# Fitting a minibinder to the strands and loops of an aldolase

The surface covered here is a patch of short strands and loops on a putative 4-hydroxy-4-methyl-2-oxoglutarate aldolase from Alphaproteobacteria. It mixes charged side chains, aromatic rings and backbone groups, and a 94-residue minibinder lays two helices across it.

Target: MPVQIFNNDFTPLSADKLAQWATIPPAIAGDVMNRQNVMAGRISPLSLGMTMAGQARTVSVLAGDNAALHEVIGRLRPNEVLVIDACNYDDRAVWGGILNTRAKMRNINGVVLDGAARDAAEMREMGLPVYLSALSPAGPHKGWGGSIDDRISCGGVVVMPGDIILGDDDGVTVVPLNRADIVLEASLKRIDYEREVLTKLNNGSDVSGLFPSPELEIMG

Starting binder: SDEEKEEVLRLLKRQARMNVAGLADALEEAREDGDDDDLDELREELLPIFRHLYKHYLRRYREITGEDPDEEEFREFFVSAAGSLVDDEDFDFD

Structures and outcomes alike are computed, with each mutant's effect inferred from a predicted interface rather than measured. Every change is to the binder, and each mutant is built on and compared with the running best.

## Where the two helices land

Can you say whether Leu11 to Tyr, Ile49 to Leu and Arg60 to His raise binding? Leu11 rests on the target's Arg151 and Val158, Ile49 on its Tyr89 and Trp144, and Arg60 on its Gly156.

Result: They don't; predicted binding falls sharply. The binder cannot be placed reliably, so contacts offer no explanation.

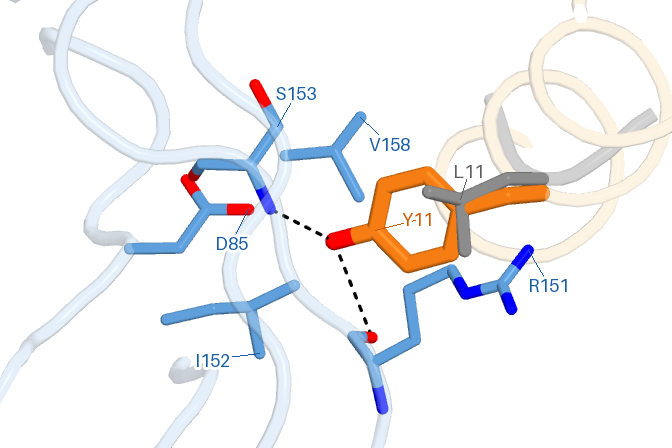
Leu11 to Tyr near target Arg151 and Val158, with the old side chain gray, the new one orange and target residues blue. Only one of the repeated predictions is pictured each time, with dashes for its possible hydrogen bonds; some don't hold up in repeat predictions, and the text doesn't count them.

What would you expect from Asn19 to Gln, Leu39 to Ala and Arg60 to Glu? Asn19 touches target Leu62, Arg60 touches target Gly156, and Leu39 has no lasting contact.

Result: Expect stronger binding, probably, and this mutant becomes the running best. Gln19 hydrogen-bonds to the backbone of target Val61 and Ala63. Glu60 forms a salt bridge with target Arg42 and hydrogen bonds with Ser153 and the Gly156 backbone, despite nearby Asp114. The binder's Glu63 now pairs with Arg42 too. Longer reach at 19 and reversed charge at 60 plausibly both help.

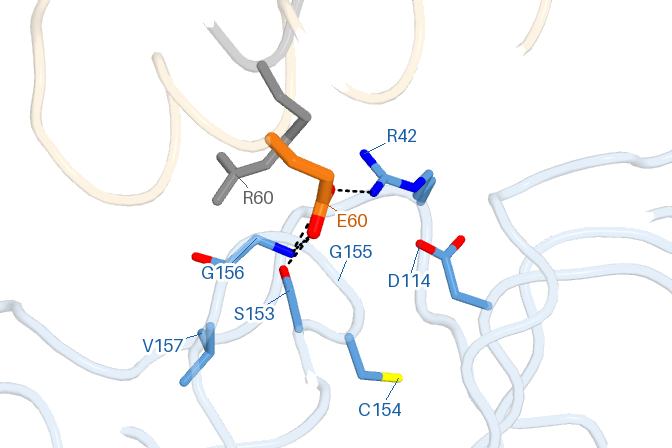
Arg60 to Glu beside target Arg42, Ser153 and Gly156.

Do Leu12 to Tyr, Glu60 to Asp and Glu63 to Gln strengthen or weaken the complex? Leu12 grazes target Ser153, and both glutamates pair with target Arg42.

Result: They weaken the modelled complex greatly. Tyr12 hydrogen-bonds to Ser153, but Asp60 and Gln63 lose hold of the target. Aspartate is probably too short, and glutamine lacks the charge.

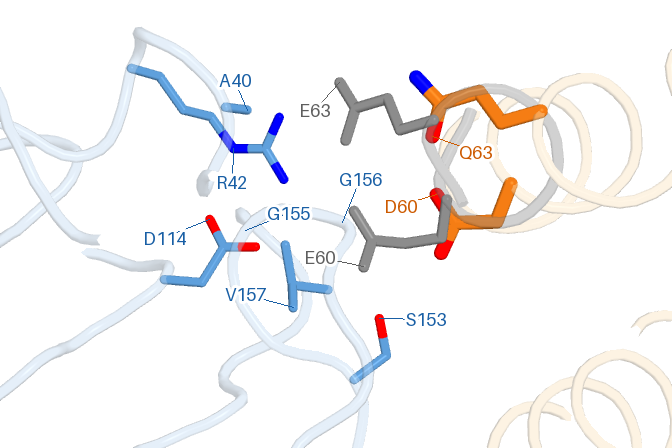
Glu60 to Asp and Glu63 to Gln near target Arg42 and Gly156.

## Helix 1 beside target Leu62

Do Gln19 to Leu, Gly22 to Val and Ile49 to Ala raise binding? Gln19 bonds to the target backbone, Gly22 skims target Met1 and Leu62, and Ile49 lies against target Tyr89.

Result: They don't; they lower predicted binding. Val22 packs against target Met1, Leu62 and Trp144, but Leu19 has no amide for hydrogen bonding and Ala49 falls short of Tyr89. Those losses may outweigh the added packing.

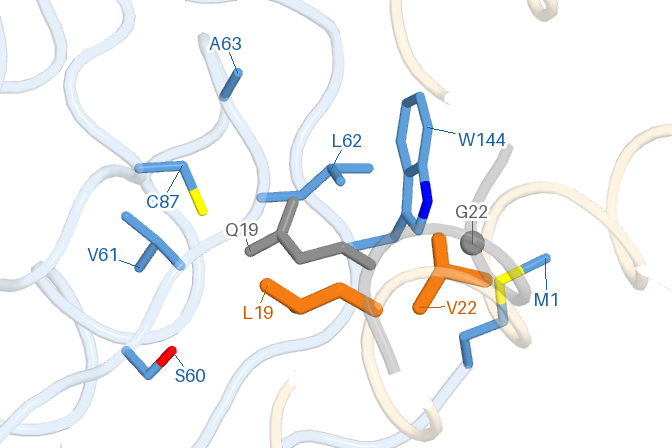
Gln19 to Leu and Gly22 to Val around target Met1, Leu62 and Trp144.

What would you expect from Gln19 to Tyr, Ile49 to Trp and Ile64 to Tyr? Gln19 bonds to target Val61 and Ala63, Ile49 meets target Tyr89, and Ile64 covers target Gly156 and Val158.

Result: Expect much weaker binding, likely. Tyr19 hydrogen-bonds to target Ser60, Val61 and Leu62, and Trp49 extends its packing, while Tyr64 leaves Gly156. The contacts hardly explain so large a fall, though three big rings may be hard to accommodate.

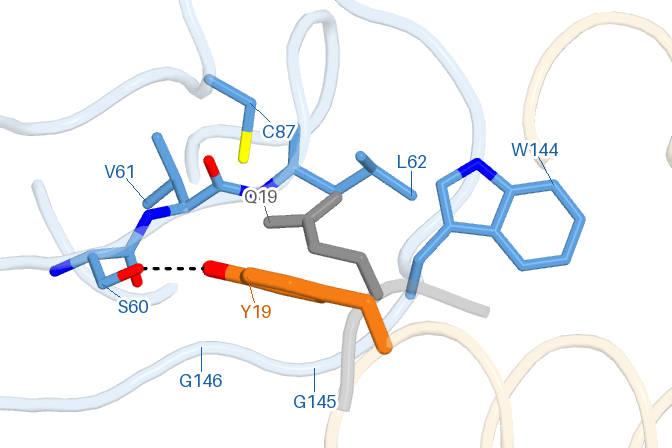
Gln19 to Tyr beside target Ser60, Val61 and Leu62.

Do Gln15 to Tyr, Met18 to Ser and Gln19 to Leu strengthen or weaken the complex? Gln15 brushes the target around Arg151, Met18 packs against target Leu62 and Gly146, and Gln19 holds the target backbone.

Result: They weaken it markedly in the prediction. Tyr15 gains a bond to the Arg151 backbone, but that seemingly cannot repay the packing lost with Ser18 and the hydrogen bonds lost with Leu19.

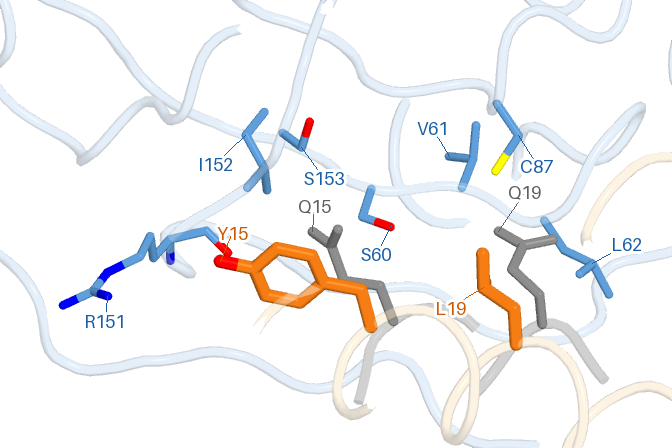
Gln15 to Tyr and Gln19 to Leu near target Leu62 and Arg151.

## Around target Arg151 and Gly156

Can you say whether Leu11 to Lys, Arg14 to Gln and Gly22 to Ala raise binding? Leu11 contacts target Arg151, Ile152 and Val158, Arg14 pairs with target Asp150, and Gly22 skims target Met1 and Leu62.

Result: They don't; predicted binding drops. Ala22 meets Leu62, Gln14 loses the salt bridge, and Lys11 keeps only Arg151. A charged tip probably suits this partly greasy spot poorly.

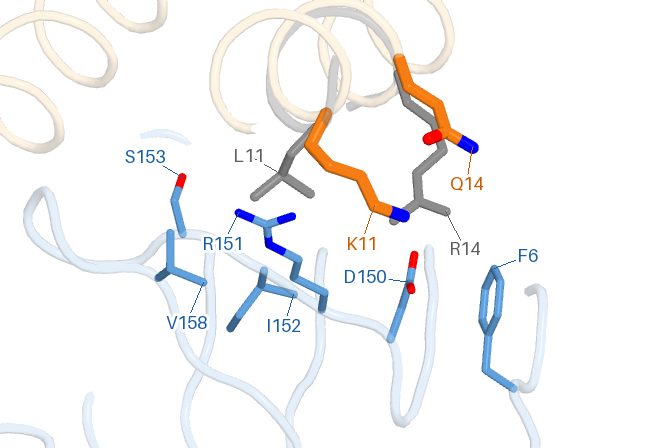
Leu11 to Lys and Arg14 to Gln near target Asp150, Arg151 and Val158.

What would you expect from His52 to Tyr, Glu63 to Asp and Ile64 to Ala? His52 bonds to the backbone of target Cys87 and Asn88, Glu63 pairs with target Arg42, and Ile64 covers target Gly156 and Val158.

Result: Expect far weaker binding, likely. Tyr52 keeps both bonds, but Asp63 and Ala64 lose contact, and the binder's Glu60 lets go of Arg42. The two shortened side chains are the likelier cause.

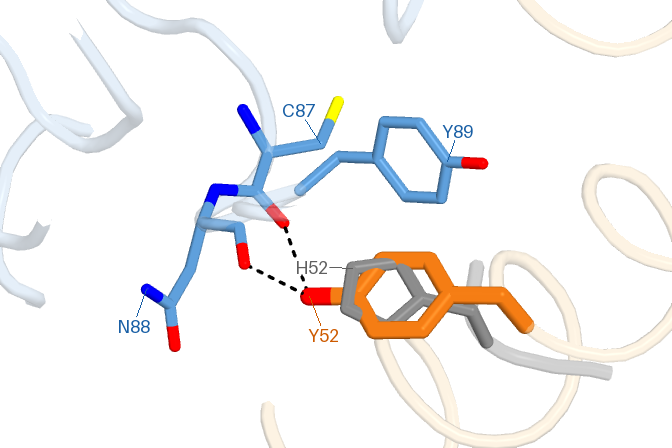
His52 to Tyr against target Cys87, Asn88 and Tyr89.

Do Leu11 to Arg, Gln19 to Met and Ile64 to Leu strengthen or weaken the complex? Leu11 and Ile64 both touch target Val158, among other neighbours, and Gln19 bonds to the target backbone.

Result: They weaken the predicted complex severely. Arg11 puts like charge beside target Arg151, Met19 packs without hydrogen bonding, and Leu64 only grazes target Gly156. Any of these could contribute.

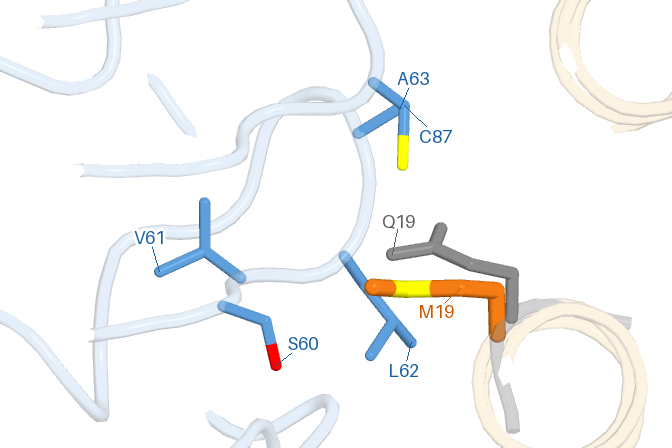
Gln19 to Met beside target Val61, Leu62 and Ala63.

Do Leu11 to Met, Arg14 to Met and Ala26 to Thr raise binding? Leu11 sits on target Arg151, Ile152 and Val158, Arg14 pairs with target Asp150, and Ala26 touches target Trp144.

Result: They don't; predicted binding is about flat, and the running best stays. Met11 retains Arg151 and Val158, while Met14 and Thr26 lose their partners. The Asp150 salt bridge therefore looks dispensable.

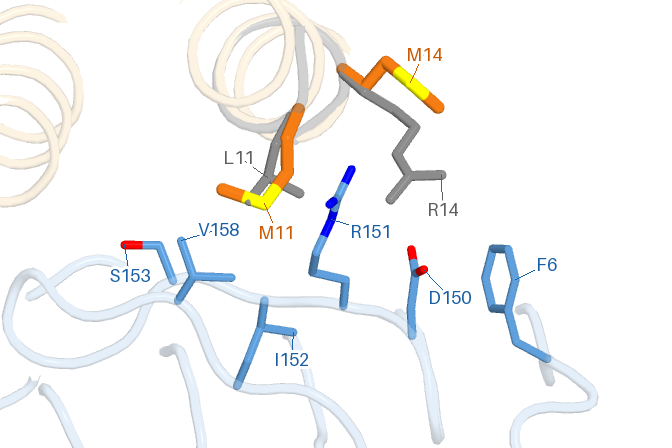
Leu11 to Met and Arg14 to Met near target Asp150, Arg151 and Val158.

## The margins and the polar contacts

What would you expect from Ala21 to Glu, Pro48 to Ala and Phe74 to Leu? Ala21 touches target Met1, and the other two have no regular partner on the target.

Result: Expect stronger binding, probably, and these changes carry forward into a new running best. Glu21 only brushes Met1, and Ala48 and Leu74 stay clear. However, the binder's Glu45 now engages target Arg92 and His141, and its Leu23 meets target Trp144. Removing a proline may steady helix 2, though that change is never tested alone.

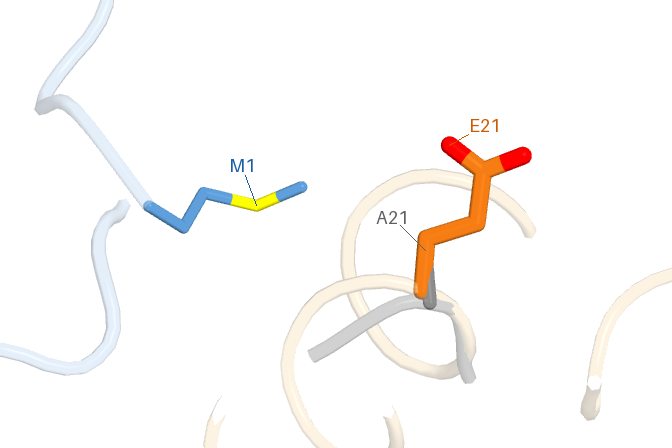
Ala21 to Glu beside target Met1.

Do Leu11 to Gln, Gln15 to Glu and Glu60 to Ala strengthen or weaken the complex? Leu11 rests on target Arg151 and Val158, Gln15 lightly touches target Asp85 and its neighbours, and Glu60 engages target Arg42, Ser153 and Gly156.

Result: They weaken the modelled complex. Gln11 and Glu15 add hydrogen bonds, but Gln11 leaves Val158, Glu15 sits near the like-charged Asp85, and Ala60 loses its whole network. The new bonds apparently cannot compensate.

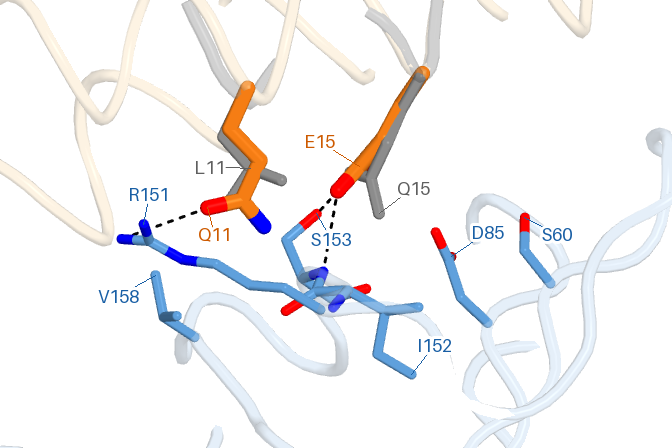
Gln15 to Glu and Leu11 to Gln near target Asp85, Arg151 and Ser153.

## Helix 2 along target Cys87 and Tyr89

Can you say whether Glu21 to Gln, His56 to Gln and Glu60 to Trp raise binding? Glu21 brushes target Met1, His56 bonds to the backbone of target Cys87, and Glu60 pairs with target Arg42.

Result: They don't; predicted binding plunges. Gln21 leaves Met1 and Gln56 preserves the Cys87 bond. Suspicion falls mainly on Trp60, which cannot form the salt bridge and scarcely meets the target.

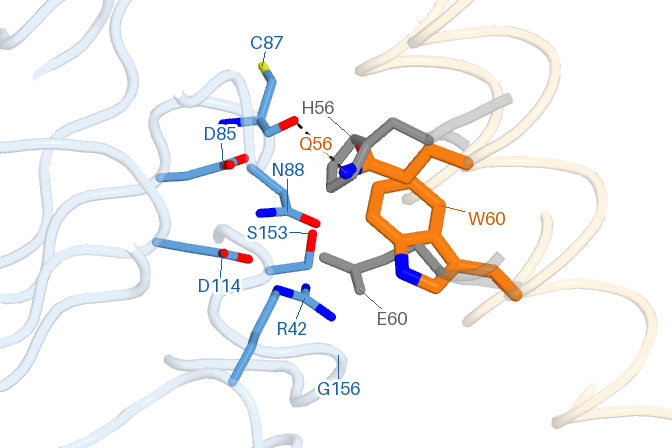
Glu60 to Trp and His56 to Gln near target Arg42 and Cys87.

What would you expect from His52 to Lys, Tyr57 to Gln and Arg59 to Pro? His52 bonds to target Cys87 and Asn88, Tyr57 grazes target Asp85 and Cys87, and Arg59 lies near the like-charged target Arg42.

Result: Expect much weaker binding, likely. Lys52 trades its backbone bonds for salt bridges with target Asp90 and Asp91, while Gln57 and Pro59 make no lasting contact. Proline may also distort helix 2, since the binder's Glu63 loses Arg42.

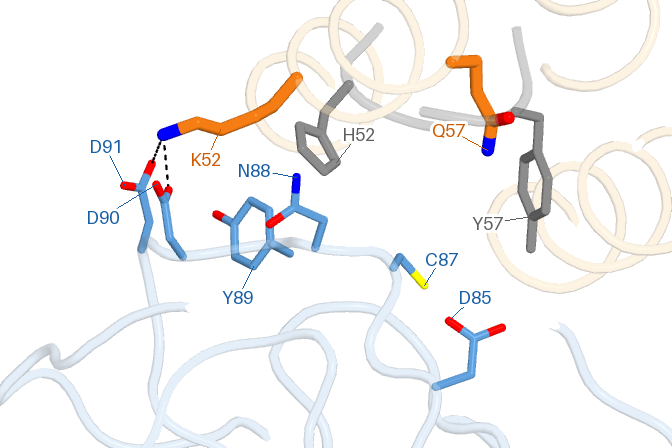
His52 to Lys and Tyr57 to Gln near target Cys87, Asp90 and Asp91.

Do Arg14 to Leu, His52 to Ile and Arg59 to Tyr strengthen or weaken the complex? Arg14 pairs with target Asp150, His52 holds the target backbone, and Arg59 neighbours target Arg42.

Result: They weaken it drastically in the prediction, and no dependable arrangement emerges. Isoleucine cannot supply histidine's hydrogen bonds, but without contacts that explanation remains a guess.

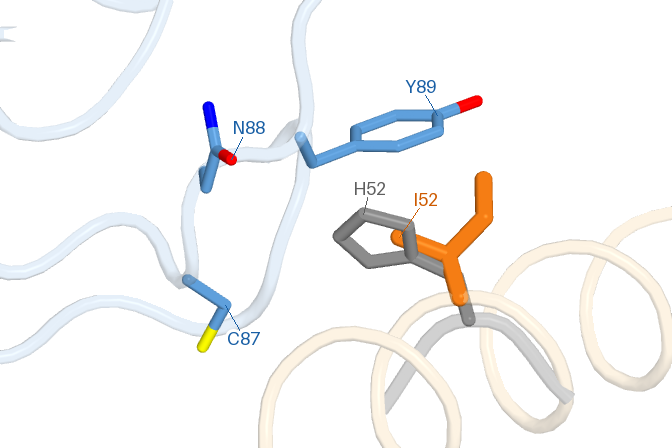
His52 to Ile near target Cys87, Asn88 and Tyr89.

Do Leu11 to Glu, His52 to Trp and Glu63 to Thr raise binding? Leu11 touches target Arg151 and Val158, His52 bonds to target Cys87 and Asn88, and Glu63 pairs with target Arg42.

Result: They don't; they reduce predicted binding. Glu11 loses Val158, Trp52 keeps only the Cys87 hydrogen bond, and Thr63 gives up the salt bridge. These partial losses probably add up.

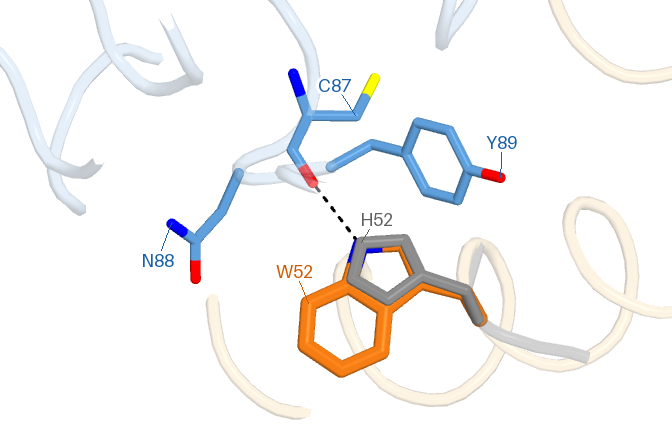
His52 to Trp against target Cys87, Asn88 and Tyr89.

What would you expect from Gln19 to Tyr, His52 to Thr and Glu60 to Asp? All three original residues hydrogen-bond to the target backbone, around Val61, Cys87 and Gly156 respectively.

Result: Expect far weaker binding, likely. Tyr19 bonds to target Asp85 instead, Thr52 merely packs against target Tyr89, and Asp60 hardly reaches target Arg42. Losing three backbone anchors together plausibly explains the fall.

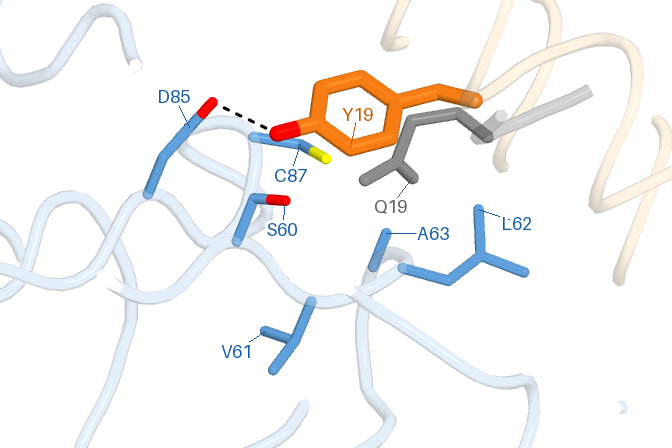
Gln19 to Tyr near target Ser60, Leu62, Asp85 and Cys87.

## The whole interface

The best design overall combines Asn19 to Gln, Leu39 to Ala and Arg60 to Glu with Ala21 to Glu, Pro48 to Ala and Phe74 to Leu. Its interface is confidently modelled, and it is predicted to bind better than the starting design.

Final binder: SDEEKEEVLRLLKRQARMQVEGLADALEEAREDGDDDDADELREELLAIFRHLYKHYLREYREITGEDPDEEELREFFVSAAGSLVDDEDFDFD

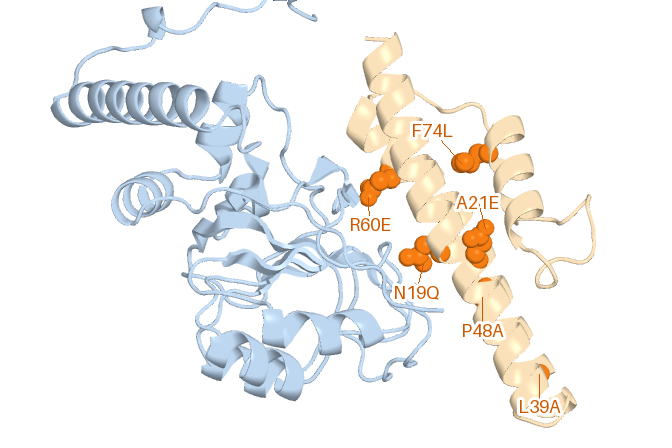
The final complex, with the target pale blue, the binder pale orange and side chains that differ from the start as orange spheres.

The predictions favor polar side chains that reach the target's backbone: Gln19 for Val61 and Ala63, and His52 and His56 for the Cys87 loop. They also favor glutamates at binder positions 60 and 63, long enough to meet target Arg42, and an unbroken helix 2, with Glu45 facing target Arg92.

Around these anchors, the favored packing is hydrophobic and moderate in size: Leu or Met at 11 against target Arg151 and Val158, Met18 against target Leu62, Ile49 against target Tyr89, and Ile64 over target Gly156 and Val158. Binder position 14 appears more forgiving.

Because the changes come in groups, blame on any one is tentative. Still, the predictions argue against charge at 11, shorter or neutral residues at 60 and 63, proline within helix 2, and trading the backbone hydrogen bonds at 19 or 52 for bulk.